Fitting a minibinder to a bacterial cytochrome c

We started from a 91-residue minibinder built largely of strands and loops, which had no reliably predicted way of sitting on its target, cytochrome c from a Gemmatimonadota bacterium.

The target sequence, possibly one domain of the protein: MKVRPAAGWSVALLLAVTALADGLAAQAAVEPSVPDSVPVARRVGTMSDLMVRLIYPASDAIFYITTRTPTTSAEWTELEGTTMMLAESANLLMMPSRAKGREQWMRDAKLLLDVGEVAYWAAKEKDVAALEALNDQLYQSCVQCHRNFRTGYPRRR

The starting binder: MTITIKAPSPNEPFDVEIELEDMTVRVIYTTSDDPDDAPYAEVEITAKDGSKASALAYPEKSDDDAPYAEVPIYDPDGELITIRIEFEPED

Every structure and binding outcome here was predicted by computer, and none was measured. Each step mutated the best design up to that point, which we call the parent.

Step 1. With R26Y, in strand 3, the binder was predicted to grip the target worse. A positive side chain became an aromatic one, but neither version settled on the target, so no contact could explain the drop. The starting design remained the parent.

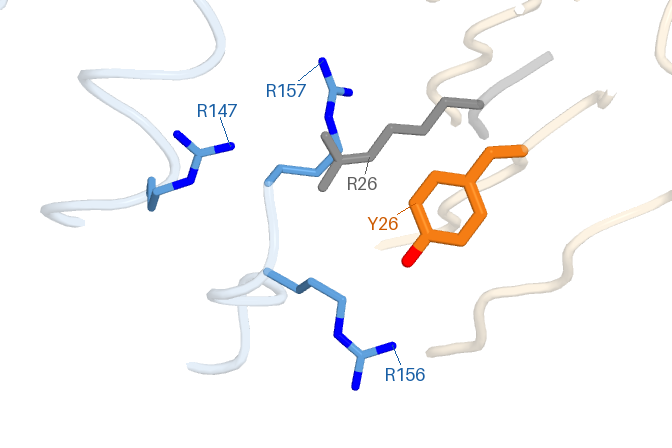
R26Y near target R147, R156 and R157, with the old side chain gray, the new one orange and target residues blue. Dashes in these pictures mark polar contacts in a single prediction; the text counts only contacts that most of the models share.

Step 2. For Y40K+L56D+Y58T, the computed verdict was unfavorable. Strands 4 and 5 each traded a bulky side chain for a charge, and a loop lost a ring. That may have removed useful packing surface, though without a dependable pose we could not tell. We kept the parent.

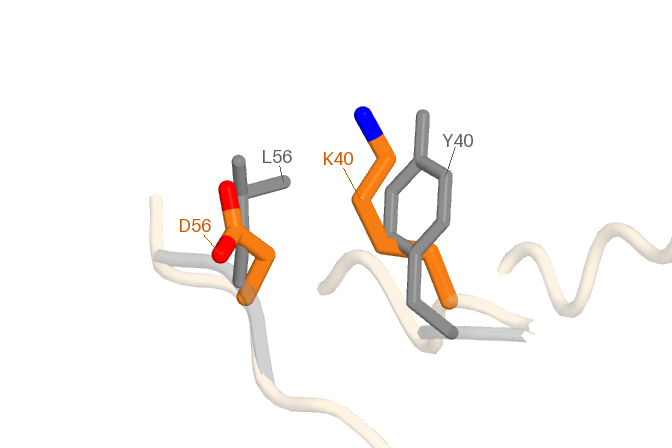
L56D and Y40K, with the old binder laid onto the new pose and no target residue near enough to draw.

Step 3. What P13I+E42Y+L56Q produced was weaker predicted binding. A loop lost its rigid proline, strand 4 exchanged an acid for a ring, and strand 5 gained a polar amide. The binder's placement was still uncertain, and the set was dropped.

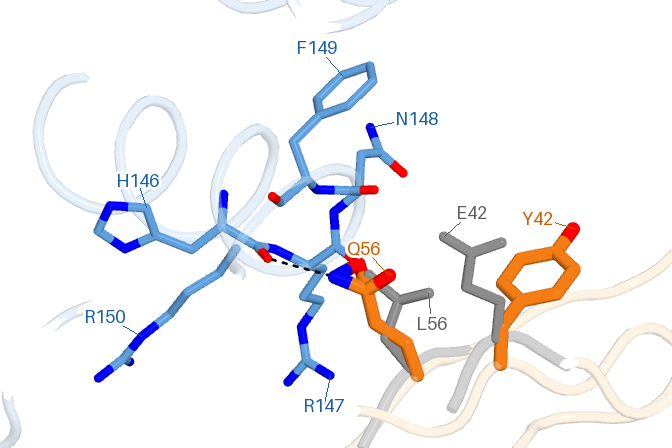
L56Q and E42Y, with the old binder laid onto the new pose, beside target H146 through R150.

Step 4. In the model, S32R+A38S+P39N appeared to compromise binding. These loop mutations added a positive charge and two polar groups, but gave no defined interface from which to read a cause. None was kept.

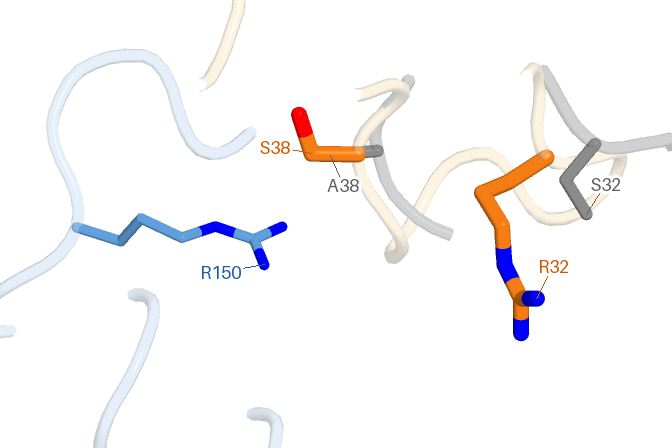
A38S and S32R near target R150, with the old binder laid onto the new pose.

Step 5. With D15E+D37E+Y58Q, the expected grip was poorer. Two acids grew longer, in strand 2 and a loop, and a loop tyrosine became an amide. Once more there were no trustworthy contacts to compare, and the parent stayed.

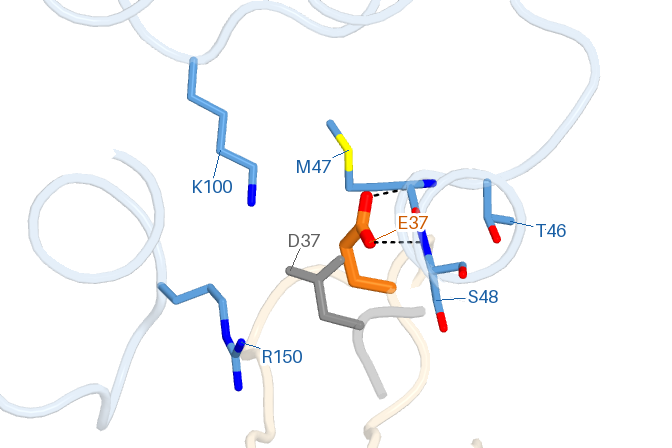
D37E with target T46, M47, S48, K100 and R150.

Step 6. Looking at T30S, in strand 3, the predicted verdict was favorable. The binder now took up a well-defined position, with S30 hydrogen bonding to target R150 and resting against target Y153. Serine keeps threonine's hydroxyl but lacks its methyl, so perhaps the smaller residue fitted more easily against this target loop. This became the parent.

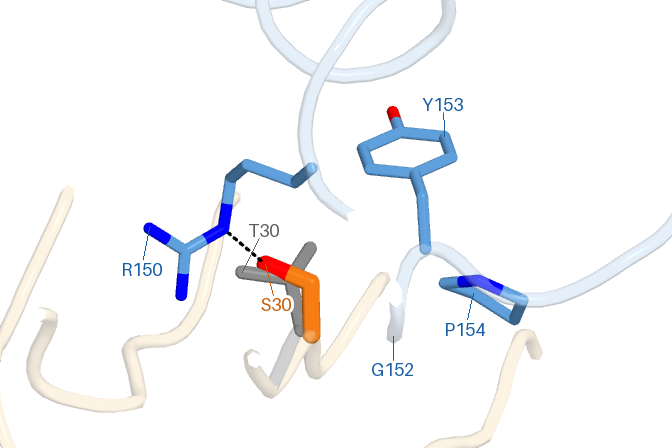
T30S with target R150, G152, Y153 and P154.

Step 7. P13I+S54W+P72V produced much weaker computed binding, and the pose became uncertain again. In the parent, loop residue P13 had lain against target G152 and P154. S54, in strand 5, had touched target F63 and Y139 and hydrogen bonded to target N135, while the backbone of P72, in strand 6, had bonded to target Y64. Tryptophan may have been too large for that spot, but losing either proline could also have mattered. The parent was retained.

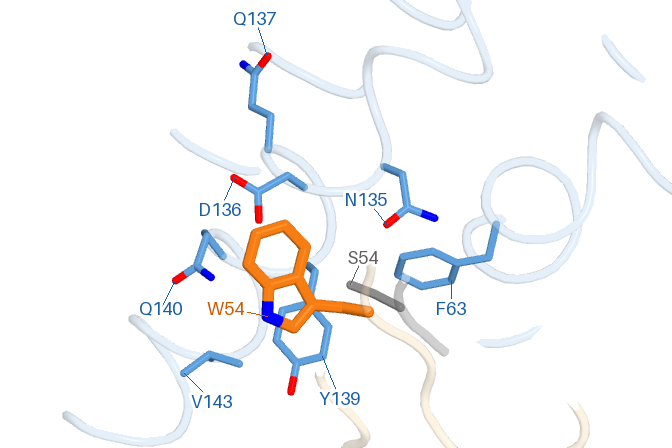
S54W laid onto the earlier pose, with target residues including F63, N135 and Y139.

Step 8. According to the prediction, S54A+A55F+E88P boosted binding greatly. In strand 5, A55 had only grazed target F63, Y64 and Y139, whereas F55 packed against F63 and Y64, plausibly filling space beside these exposed rings. A54 gave up serine's side-chain bond to target N135 and its contact with F63, but kept the backbone bond and the contact with Y139. Loop position 88 had no lasting contact either way.

Elsewhere, binder E44 gained a hydrogen bond to target Y139 and no longer sat close to the like-charged target D136, while binder L56 reached target C142 and P72 packed against target Y64. Binder I28 lost target Y153, and E42 lost its bond to target H146. F55 was a tempting explanation, but no variant isolated it. All three mutations were carried forward.

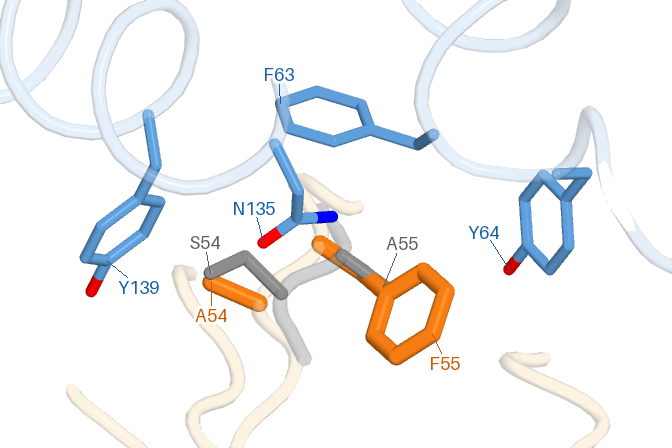
S54A and A55F with target F63, Y64, N135 and Y139.

Step 9. With D15E alone, the modelled grip was far worse. This strand 2 acid only brushed target R155 and R156, both before and after gaining a methylene. The contacts did not explain so large a fall, and we kept D15.

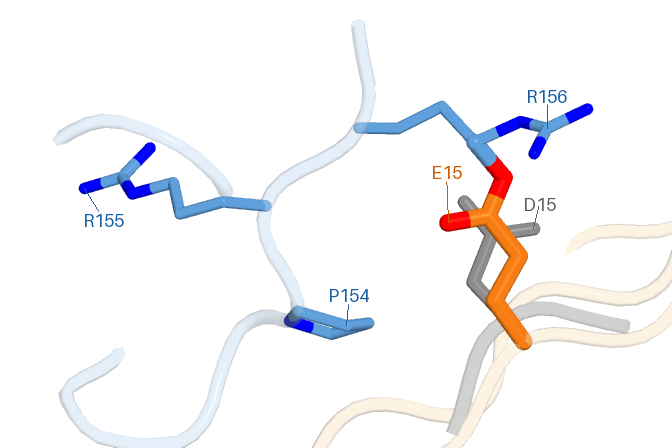
D15E with target P154, R155 and R156.

Step 10. For L56F, the computed verdict went against the mutation. Leucine and phenylalanine both packed against target F63, Y139 and C142, so the ring found no new partner. Binder I28 regained target Y153 and the backbone of T31 bonded to target R150, yet this did not compensate. Leucine's shape presumably suited the site better, and it stayed.

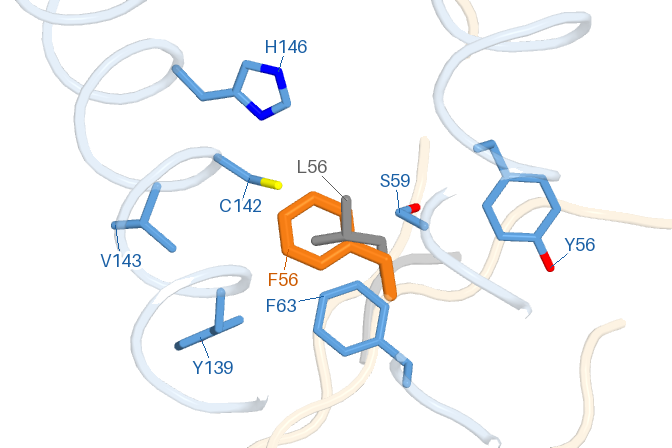
L56F among target residues including F63, Y139, C142 and H146.

Step 11. What I28S+D49E+F55L gave was far weaker predicted binding, with no reliable pose. I28, in strand 3, had rested on target P154, and F55 on target F63 and Y64, while loop residue D49 had made no consistent contact. Shrinking two hydrophobic contacts at once was a likely cause, though their shares were unknown. The parent stood.

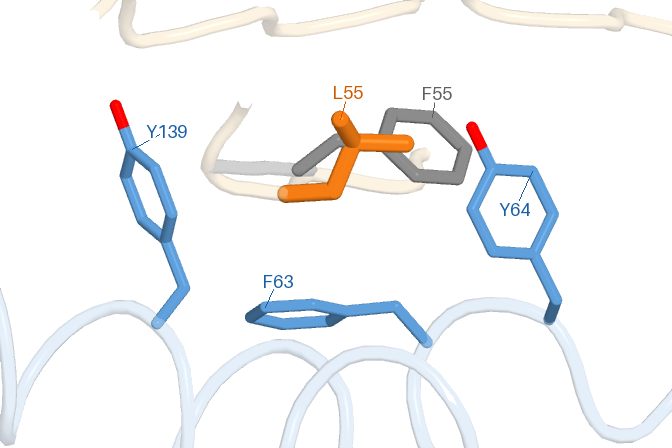
F55L with target F63, Y64 and Y139.

Step 12. In the calculation, R26Q+A54L+Y74F appeared to damage binding severely, leaving the binder without a clear position. R26 had sat near target R156, so removing its charge might have relieved repulsion. But A54 had been close against target N135 and Y139, and Y74, in strand 6, had packed against target T67. As in step 7, a bulky residue at 54 accompanied a lost pose, which suggested crowding without proving it. We discarded the set.

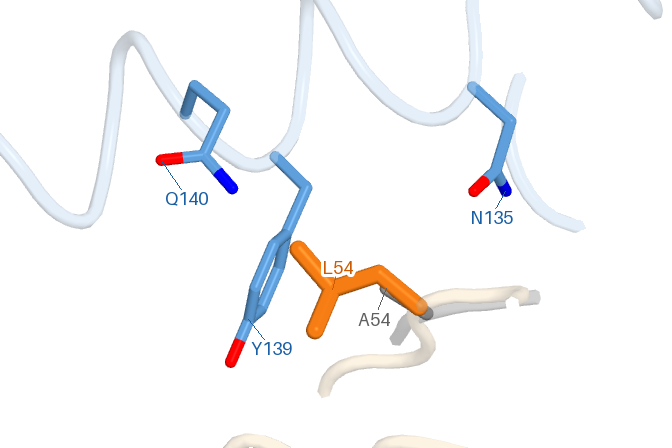
A54L laid onto the earlier pose, with target N135, Y139 and Q140.

Step 13. With D36Y+L56Q+E60N, the predicted grip was much poorer and the placement unresolved. Loop residue D36 had shared a backbone hydrogen bond with target S48, and loop residue E60 had sat near the like-charged target D60. Any relief of that repulsion may have been outweighed by putting a polar amide where L56 had met target F63, Y139 and C142. The parent was unchanged.

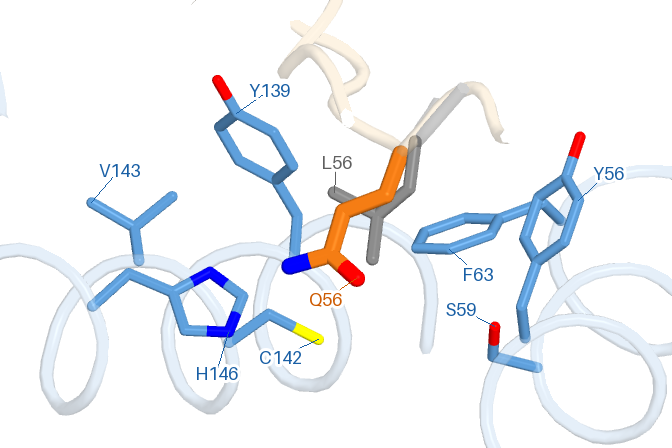
L56Q laid onto the earlier pose, with target residues including F63, Y139 and C142.

Step 14. Looking at D34Q, the modelled verdict was unfavorable. This loop aspartate had formed a salt bridge with target K100, which the neutral glutamine hardly reached. Binder D33 gained a hydrogen bond to target T151, apparently too little to replace the charge pair. We kept D34.

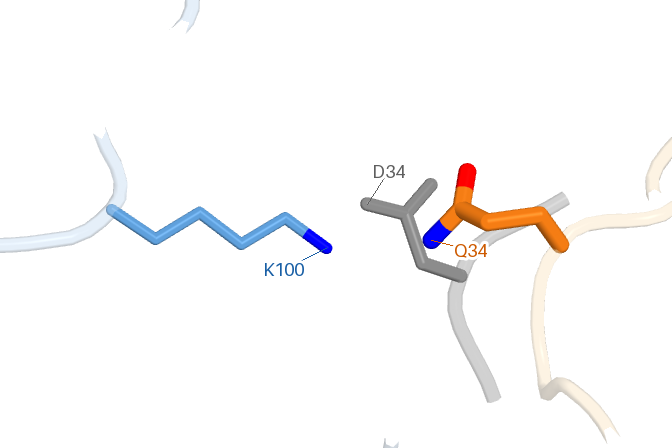
D34Q with target K100.

Step 15. E19D+I28M+T31V produced tighter predicted binding. Where I28 had touched target P154, the longer, flexible M28 packed against both Y153 and P154. Loop residue T31 had made two hydrogen bonds to the backbone of target G152, whereas V31 only skimmed G152 and R150. Position 19, in strand 2, stayed clear of the interface. Binder Y74 gained target T66, and P13 lost target P154. The methionine's reach may have helped, but it was not tested alone. All three were kept.

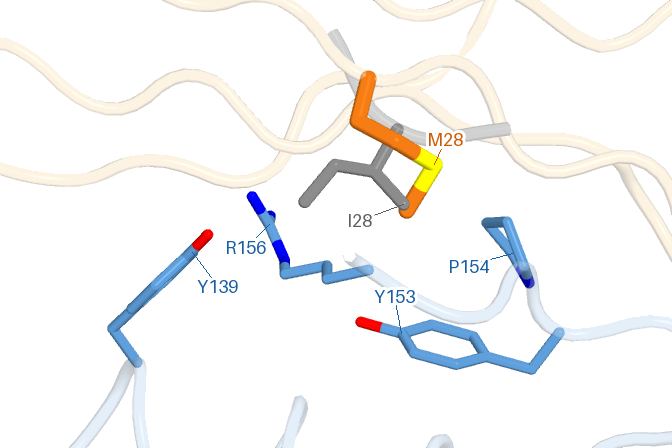
I28M with target Y139, Y153, P154 and R156.

The best design overall was therefore E19D+I28M+T30S+T31V+S54A+A55F+E88P, which had a well-defined modelled interface and was predicted to bind far better than the start.

Its sequence: MTITIKAPSPNEPFDVEIDLEDMTVRVMYSVSDDPDDAPYAEVEITAKDGSKAAFLAYPEKSDDDAPYAEVPIYDPDGELITIRIEFPPED

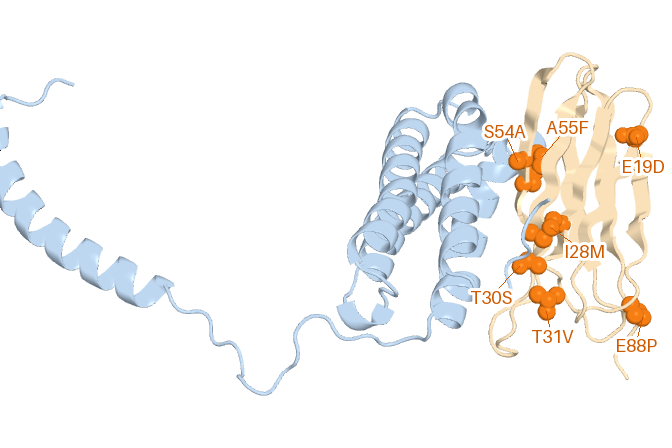
The final complex, with the target pale blue, the binder pale orange and side chains differing from the start as orange spheres.

So what did this target want? The predictions favored hydrophobic cover for its aromatic helical face: a small residue at binder 54 beside target N135 and Y139, phenylalanine at 55 against F63 and Y64, and leucine at 56 against F63, Y139 and C142. Binder V71, P72 and Y74 extended that cover across target Y64, T66 and T67.

Along the target's loop, they favored serine at binder 30, bonding to R150, and a hydrophobic side chain at 28, against Y153 and P154. Binder Y40, E42 and E44 added hydrogen bonds to target H146, Y153 and Y139 respectively, with E44 also pairing with target R156.

They disfavored a ring at binder 56, losing the acid at 34 and, for unclear reasons, lengthening D15. On weaker evidence from combined mutations, they also argued against bulk at 54, polar groups at 56 and smaller side chains at 28 and 55.